The site on this replication associated protein from Staphylococcus haemolyticus poses a problem of mixed chemistry. Its largely helical surface carries both acidic and basic patches, with valines and isoleucines among them. An antibody has to cover the nonpolar surface without leaving charged groups buried and unpaired.

Target sequence: MKSVKEISEELEVSKQTVFNNIKRLNIETVKQDNTSFIKNDVDVEKIIQRVIRNKKKYGFESANVSSEKVKTDNKKKRI

Starting antibody Fv: VH: QVQLQQSGAEVKKPGSSVKVSCKASGGSFSNNAMSWVRQAPGQGLEWMGGIDPLFGTANYAQKFQGRVTITADESTSTAYMELSSLRSEDTAVYYCAQFGVVEPGLSYWGKGTLVTVSS VL: SYVLTQPPSASGTPGQRVAISCSGSNSNSIVTFPHWYQQLPGAAPKLLIYSHSNRASGVPDRFSGSNSGTSASLAISRLQSEDEADYYCAASDLLKGTTVFGGGTKVTVL

The predicted pose of the binder on its target:
């Protein structure tokens, strides 16, 4: 059993990012002492895998968007 | 169901290179990482490296860093492992294996490719 | 970065229970729980147990897995002659994308 807090700290993402991925996977959490936990270790692994892959995708897209943003920002500044 | 078809056995001389292929069928090639695992005669399983086909990024065991190159061709659903500067101790069966989506672990295995390195 | 340690061998007579340990060196908490693989003589490995205790499809219920802290265990109850094989634990670092196998355990049915 692992907490959302532990996952967020280890992956260096917000708790909300972890919760969003839990919601997308339709995984149930158990709340104890103001802390949300995942009981099933298979679910923990699925959540971690999804968060990591999305973080890599976002980092990849941010780098590409930064390059594209320079080009498209010139278009937007024509306002 | 994912099926992994590996290239045939090879006999190589020391100092040469070998490139083994692994074609996936019956599933999504890009869904999960493809690994290469070798087994020398009478020895255990040794993970060499893997590739995430979605990003084309490869990761290697430290022992093989600098000698192994793993690539993927999504258009043919084929992964490749190239091992350079071959030595007699590289004689082994080389497996490709893919992580499963439903059962997280190496769910699908090729039959193996025997590579024999002899002078 | 991490090592999985297994006993090199284990044995039992038909009908007995055999257990195999898999001990980790504890690197970080994004390393997966161990998976277990069976390799019958002359065959490719196959997934037996995933995420320390879940049986892969088609695996008999006499195979079970457990996890306790830094150690996992594979147990074979009602040992049969066809269980004579090599058994490997493995774990992955999900952030680095690397995998490590244990050294393997040869199970002999006496």
């Amino acid at each position: 059993m692992k907490s959302v807090k532990e996952i967020s700290e280890e992956l260096e993402v917000s708790k909300q990012t972890v919760f969003n991925n839990i919601k997308r996977l339709n995984i149930e959490t158990v709340k104890q002492d103001n802390t949300s936990f995942i009981k099933n270790d298979v679910d923990v692994e699925k959540i971690i895998q999804r968060v990591i892959r999305n973080k890599k995708k976002y980092g990849f897209e941010s780098a590409n968007v930064s390059s594209e943003k320079v080009k498209t920002d010139n278009k937007k500044k024509r306002i | 169901q994912v099926q992994l078809q590996q290239s045939g056995a090879e006999v190589k001389k020391p100092g040469s290179s070998v490139k083994v292929s692994c074609k996936a069928s019956g599933g999504s090639f890009s869904n999960n990482a493809m690994s290469w695992v070798r087994q020398a005669p009478g020895q255990g399983l040794e993970w060499m490296g893997g590739i995430d086909p979605l990003f084309g990024t490869a990761n290697y065991a430290q022992k093989f860093q600098g000698r192994v190159t793993i690539t993927a061709d999504e258009s043919t659903s084929t992964a490749y492992m190239e091992l350079s500067s071959l030595r007699s101790e590289d004689t082994a069966v080389y497996y490709c294996a893919q992580f499963g989506v439903v059962e997280p672990g190496l769910s699908y295995w090729g039959k193996g490719t025997l590579v024999t390195v002899s002078s | 970065s991490y090592v999985l340690t297994q006993p090199p061998s284990a044995s039992g007579t038909p009908g007995q229970r055999v257990a195999i340990s898999c001990s980790g060196s504890n690197s970080n908490s994004i390393v997966t729980f161990p998976h277990w693989y069976q390799q019958l003589p002359g065959a490719a490995p196959k997934l037996l147990i995933y995420s320390h205790s879940n049986r892969a499809s088609g695996v008999p219920d006499r195979f079970s897995g457990s996890n306790s802290g830094t150690s996992a265990s594979l147990a074979i109850s009602r040992l049969q002659s066809e269980d004579e094989a090599d058994y490997y634990c493995a774990a992955s670092d999900l952030l680095k994308g690397t995998t490590v196998f244990g050294g393997g355990t040869k199970v002999t049915v006496l």

All the structures and binding effects described here are predictions, not measurements. Antibody residues carry H: for the heavy chain or L: for the light chain, target residues have no prefix, and numbering is sequential along each chain. Each mutant is made from, and compared with, the template, meaning the best design so far.

## Mutant 1

Changing L:Ser29 to Trp and L:Thr32 to His lowers computed binding. In the template, the serine hydrogen-bonds to Glu10 and the threonine rests against Glu45. The mutant cannot be placed reliably. Two rings may crowd this part of CDR-L1, but their effects cannot be separated.

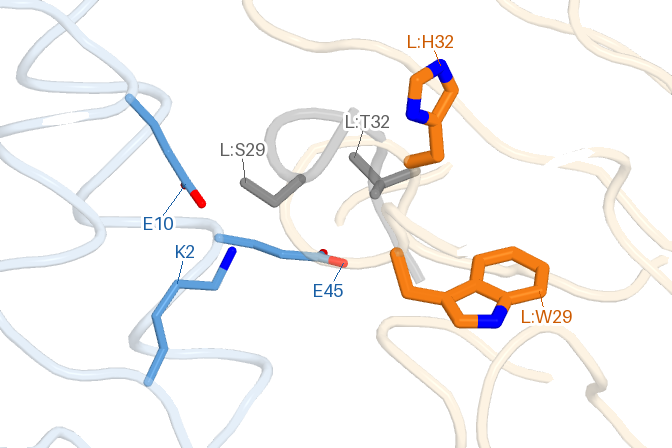
L:Ser29 to Trp and L:Thr32 to His are overlaid on the earlier pose, with old side chains gray, new ones orange, and target Lys2, Glu10 and Glu45 blue. Dashes in these pictures mark polar contacts in a single prediction; a bond that most other predictions lack is treated as absent in the text.

## Mutant 2

With L:Leu94 to Arg, the modelled interaction gets weaker. This CDR-L3 leucine lies against Ile48 and Gln49. The arginine mutant has no dependable pose, but a charged group is plausibly a poor substitute over that partly nonpolar surface.

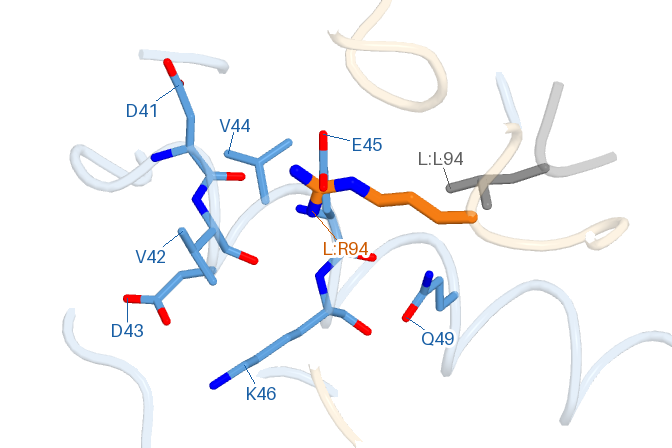
L:Leu94 to Arg is overlaid on the earlier pose, near Asp41, Glu45 and Gln49.

## Mutant 3

H:Pro104 to Ser scores below the template. The proline, in CDR-H3, sits against Val42, whereas the mutant's placement is uncertain. Serine probably gives up both nonpolar surface and the ring's restraint on the loop.

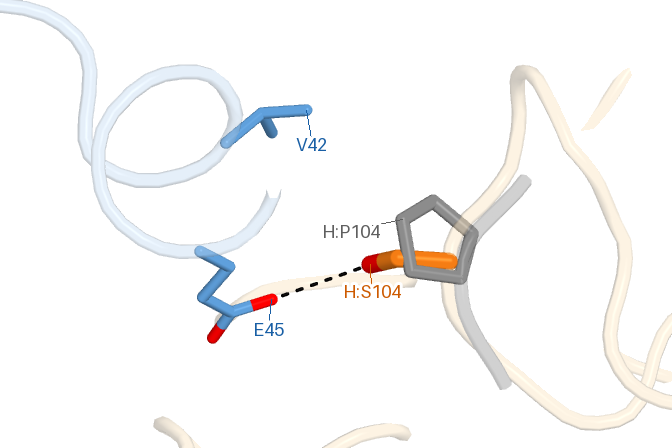
H:Pro104 to Ser is shown with Val42 and Glu45.

## Mutant 4

Changing H:Phe55 to Leu raises computed binding, and this mutant becomes the template. Both side chains lie against Lys56 and Lys57, though leucine may fit their aliphatic stems more easily. Contacts also appear elsewhere: H:Leu54 reaches Lys57, L:His35 hydrogen-bonds to Glu45, and L:Leu95 makes a backbone hydrogen bond with Lys56.

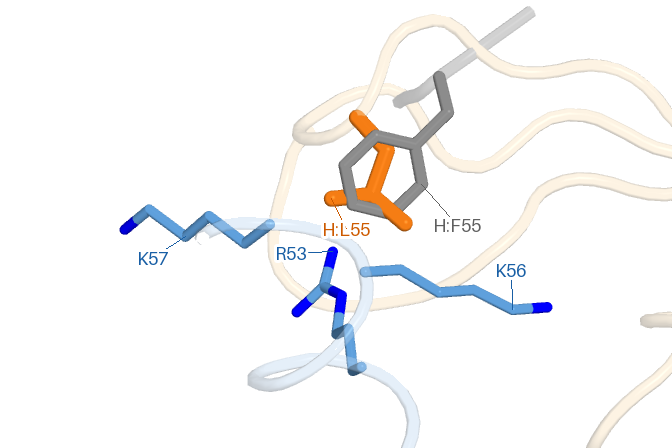
H:Phe55 to Leu is shown with Arg53, Lys56 and Lys57.

## Mutant 5

Together, H:Asp52 to Asn and L:Ser29 to Phe make the modelled interaction far weaker. The aspartate forms a salt bridge with Arg53, and the serine now hydrogen-bonds to both Lys2 and Glu10. No trustworthy pose emerges. Losing the charge, the hydroxyl or both could account for the drop.

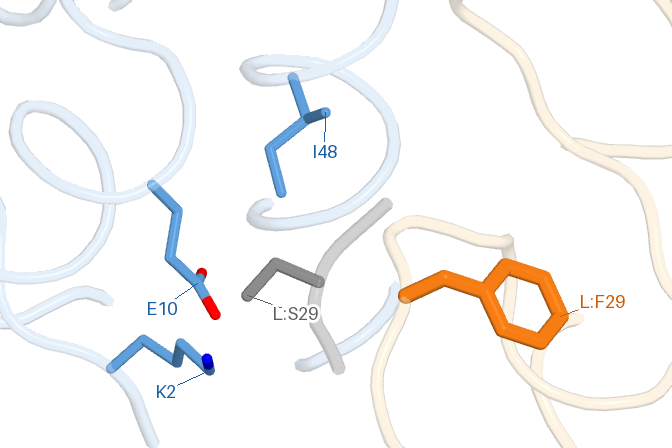
L:Ser29 to Phe is overlaid on the earlier pose, near Lys2, Glu10 and Ile48.

## Mutant 6

H:Pro104 to His with L:Ser29 to Ile scores far below the template. There, the proline touches Val42, Glu45 and Lys46, while the serine bonds to Lys2 and Glu10. The new geometry is unresolved, but histidine may not fit the proline's space, and isoleucine's side chain cannot hydrogen-bond.

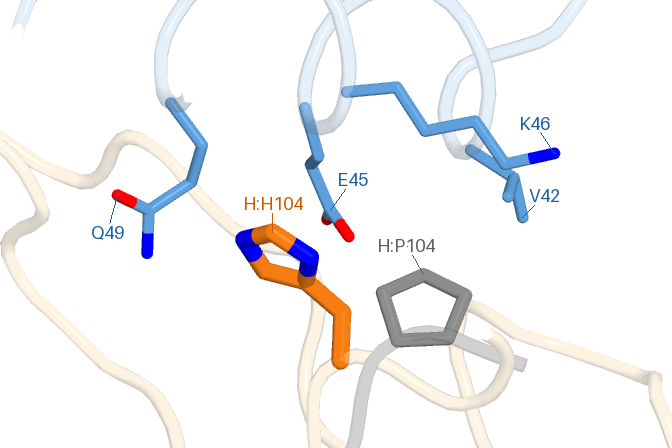
H:Pro104 to His is shown with Val42, Glu45, Lys46 and Gln49.

## Mutant 7

After H:Leu55 to Pro and L:Ser29 to Lys, computed binding goes down. With no reliable pose, the reasons are conjecture. Proline could distort CDR-H2 where leucine meets Lys56 and Lys57, and lysine, although it might pair with Glu10, brings a like charge toward Lys2.

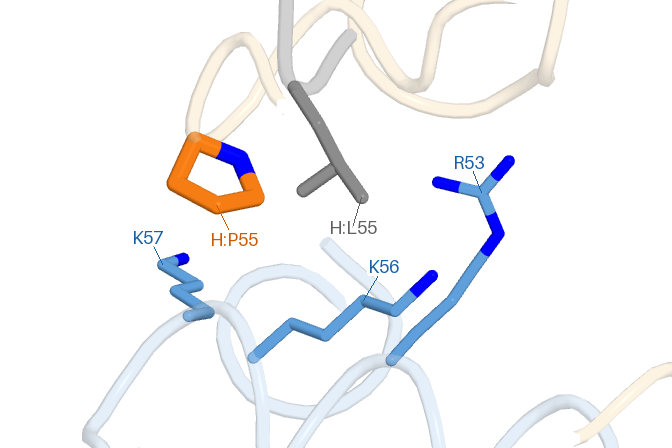
H:Leu55 to Pro is shown with Arg53, Lys56 and Lys57.

## Mutant 8

L:Ile30 to Val leaves computed binding essentially unchanged, and the template stays. Isoleucine touches Leu11, while the shorter valine finds no lasting partner, and H:Leu54 loses its contact with Lys57. Neither contact seems to contribute much here.

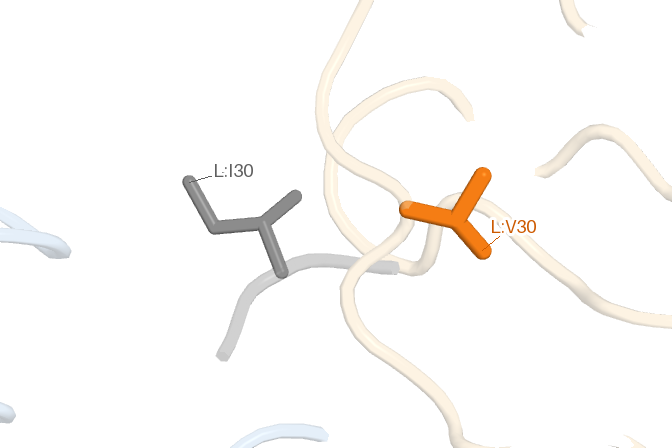
L:Ile30 to Val is shown with the old binder laid onto the new pose and no target residue close enough to draw.

## Mutant 9

With H:Leu54 to Trp, the modelled interaction gets far stronger, and the change is carried forward. Tryptophan keeps the leucine's contacts with Arg53 and Lys57, extends to Tyr58 and adds a backbone hydrogen bond with Lys57. A broad, electron-rich indole suits basic and aromatic neighbours, which probably explains much of the gain.

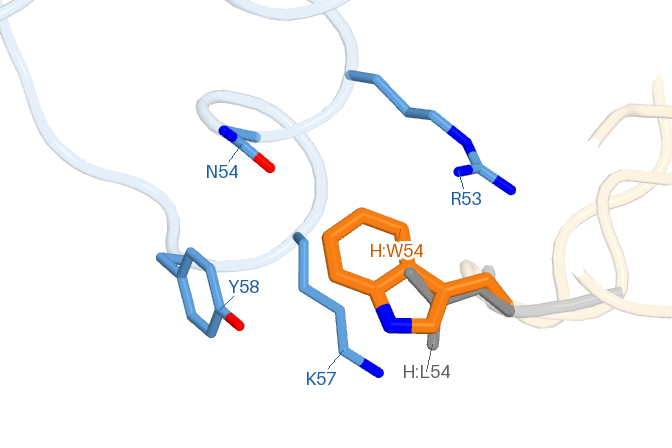
H:Leu54 to Trp is shown with Arg53, Asn54, Lys57 and Tyr58.

## Mutant 10

H:Asn32 to Tyr scores below the new template. Either residue only grazes Arg53, so the larger ring finds no extra purchase. In the light chain, L:Phe33 replaces L:Thr32 against Glu45. These contacts do not clearly explain the loss.

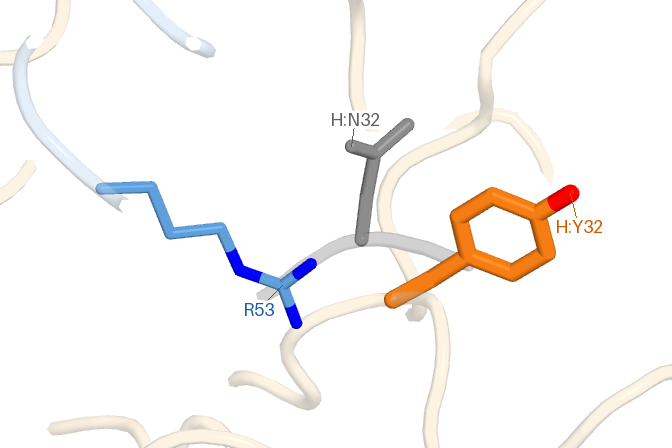
H:Asn32 to Tyr is shown with Arg53.

## Mutant 11

Changing L:Thr32 to Glu sends computed binding sharply down. The threonine lies against Glu45, so a longer, acidic side chain would be expected to bring both crowding and repulsion. The mutant's pose is too uncertain to confirm this.

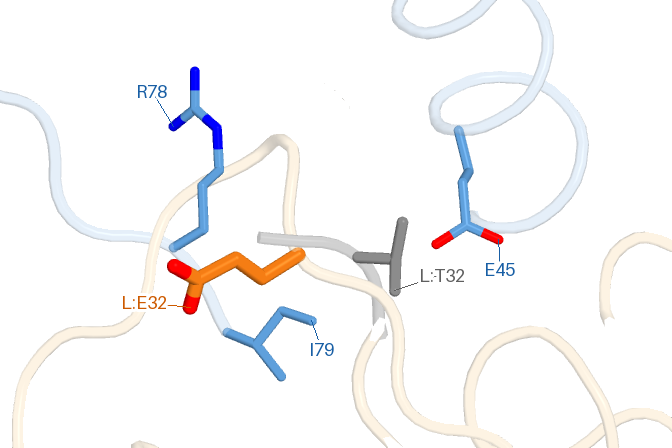
L:Thr32 to Glu is overlaid on the earlier pose, near Glu45, Arg78 and Ile79.

## Mutant 12

Combining H:Phe99 to His with L:Leu95 to Val weakens the modelled interaction. Neither residue at H:99 makes a persistent target contact. At L:95, valine keeps the backbone hydrogen bond with Lys56 but no longer reaches Ile52. That gap may matter, though an indirect effect of the histidine is also possible.

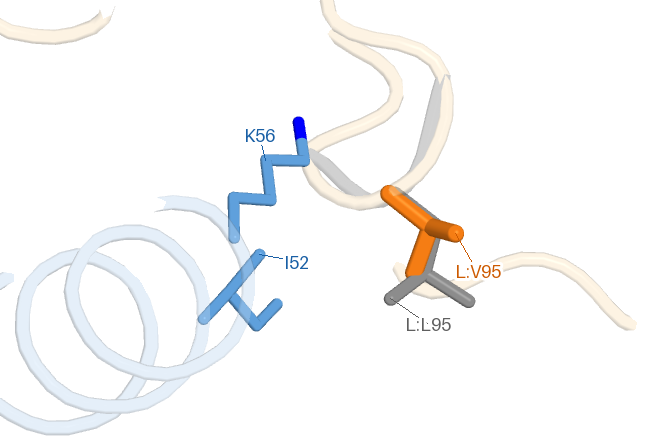
L:Leu95 to Val is shown near Ile52 and Lys56, with the old binder laid onto the new pose.

## Mutant 13

H:Pro104 to Asp scores far below the template, where the ring rests on Val42 and Lys46. The mutant has no well-defined placement. Aspartate presumably sacrifices the same packing and rigidity as serine, while adding a charge that is awkward beside Val42 and the nearby Glu45.

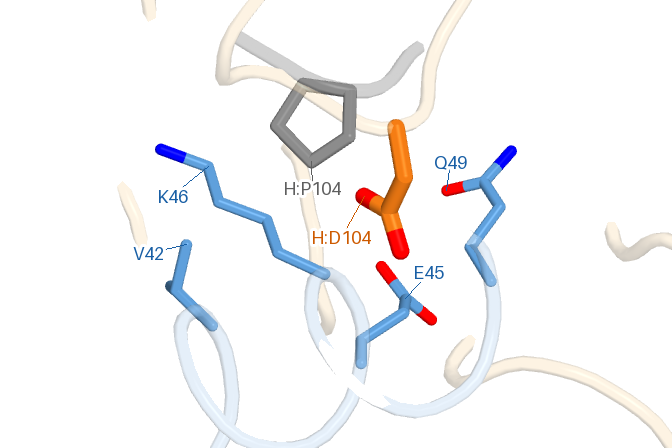
H:Pro104 to Asp is overlaid on the earlier pose, near Val42, Glu45, Lys46 and Gln49.

## Mutant 14

With L:Leu94 to Asn, computed binding falls steeply. The leucine currently contacts Gln49 and makes a backbone hydrogen bond with Lys56; the asparagine's contacts cannot be assigned with confidence. Alongside the arginine result, this suggests a need for nonpolar surface here.

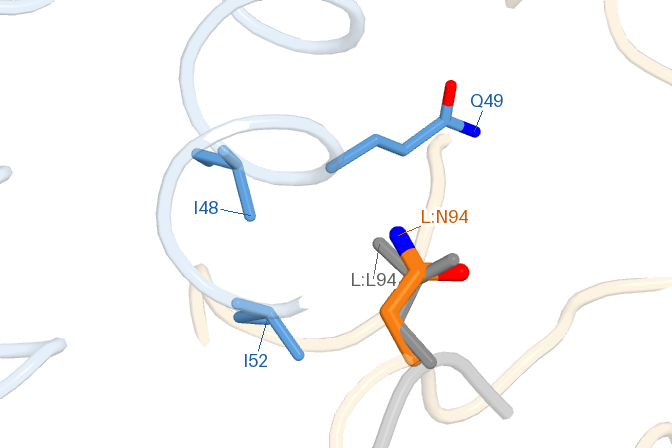
L:Leu94 to Asn is shown with Ile48, Gln49 and Ile52.

## Mutant 15

L:Leu95 to Asn makes the modelled interaction weaker. As with valine, the backbone bond to Lys56 survives and the contact with Ile52 disappears. L:Ile30 now touches Ile52, apparently without compensating. This single change supports the idea that leucine's nonpolar reach matters.

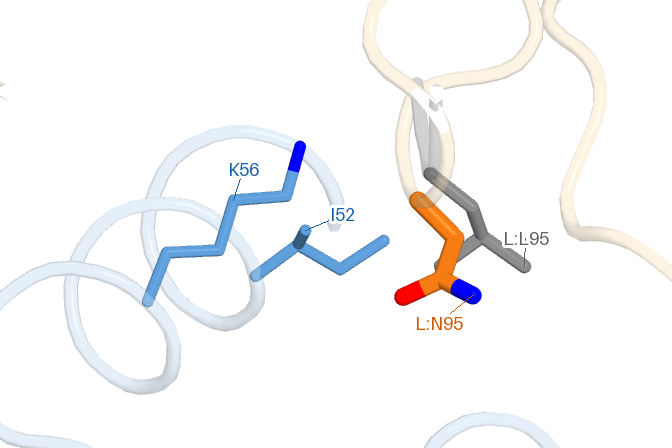
L:Leu95 to Asn is shown with Ile52 and Lys56.

## Mutant 16

On changing L:Thr32 to Tyr, computed binding goes down. Tyrosine gives up the contact with Glu45 and finds no stable replacement. The pose shifts, bringing L:Ile30 against Lys2, Ile7 and Ile48, while Asp41 loses its packing with L:Phe33 and its hydrogen bond with L:His52. The ring may simply be too large for the threonine's place.

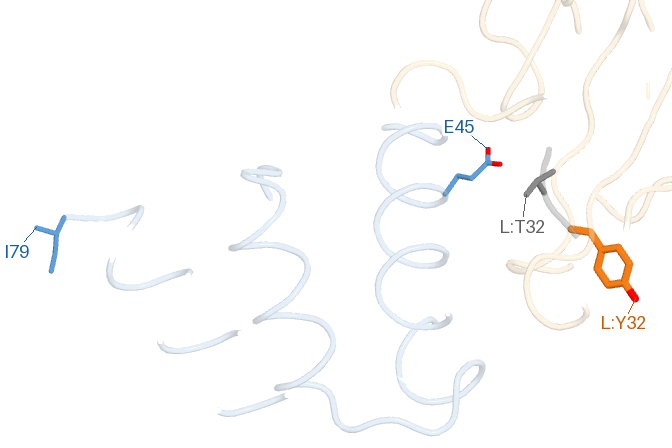
L:Thr32 to Tyr is shown with Glu45 and Ile79.

## Mutant 17

L:Pro34 to Lys with L:Ser51 to Val scores above the template, and both changes are kept. Serine touches Val42 and hydrogen-bonds to Glu45; valine trades that bond for packing across Asp41, Val42 and Glu45. Neither residue at L:34 consistently touches the target.

The pose shifts, and L:Ile30 gains Lys2, Glu6 and Ile7. Meanwhile H:Val102 loses a backbone hydrogen bond with Lys46, L:Thr32 leaves Glu45, and L:Phe33 leaves Asp41. Valine's wider packing could be responsible for the gain, but so could a loop freed of its proline.

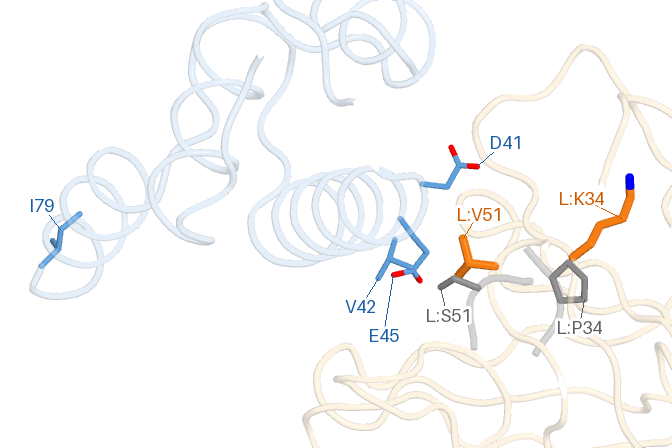
L:Ser51 to Val and L:Pro34 to Lys are shown with Asp41, Val42, Glu45 and Ile79.

## The resulting interface

The best design overall combines H:Leu54 to Trp, H:Phe55 to Leu, L:Pro34 to Lys and L:Ser51 to Val. Its computed binding is far above that of the start, and its interface is predicted with confidence.

Final sequence: VH: QVQLQQSGAEVKKPGSSVKVSCKASGGSFSNNAMSWVRQAPGQGLEWMGGIDPWLGTANYAQKFQGRVTITADESTSTAYMELSSLRSEDTAVYYCAQFGVVEPGLSYWGKGTLVTVSS VL: SYVLTQPPSASGTPGQRVAISCSGSNSNSIVTFKHWYQQLPGAAPKLLIYVHSNRASGVPDRFSGSNSGTSASLAISRLQSEDEADYYCAASDLLKGTTVFGGGTKVTVL

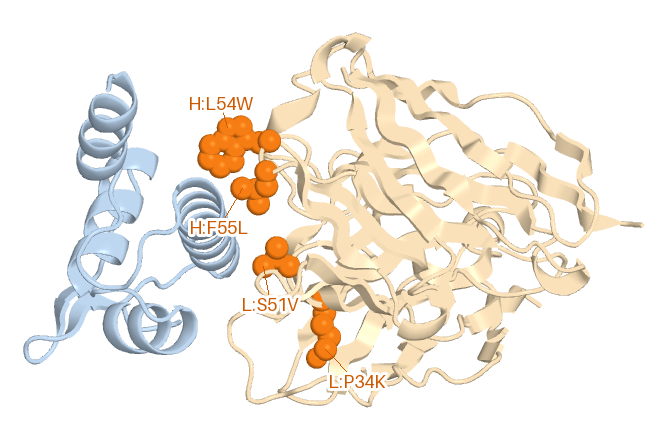
The whole final complex has the target in pale blue and the binder in pale orange, with side chains that differ from the start as orange spheres.

At the basic patch, the predictions favor a broad aromatic at H:54, spanning Arg53, Lys57 and Tyr58, and leucine over phenylalanine at H:55, against Lys56 and Lys57. Arg53 is also held by backbone hydrogen bonds with H:Ser30 and H:Asn31 and a salt bridge with H:Asp52. That acid looks worth keeping, although it is never changed alone.

Along the rest of the site, they favor nonpolar side chains: proline at H:104 against Val42 and Glu45, and leucines at L:94 and L:95 over Ile48, Gln49 and Ile52. L:Val31, L:Phe33, L:Tyr50 and L:His52 extend the coverage, and valine at L:51 is supported in combination with lysine at L:34.

They disfavor polar or charged replacements for H:Pro104, L:Leu94 and L:Leu95, an acid or a large ring at L:32, and tyrosine at H:32. Larger residues at L:29 also look unpromising, though each comes with a second change. Despite the target's many charges, the predictions mostly favor well-fitted nonpolar and aromatic surface, laid on its hydrophobic residues and the carbon stems of its charged ones.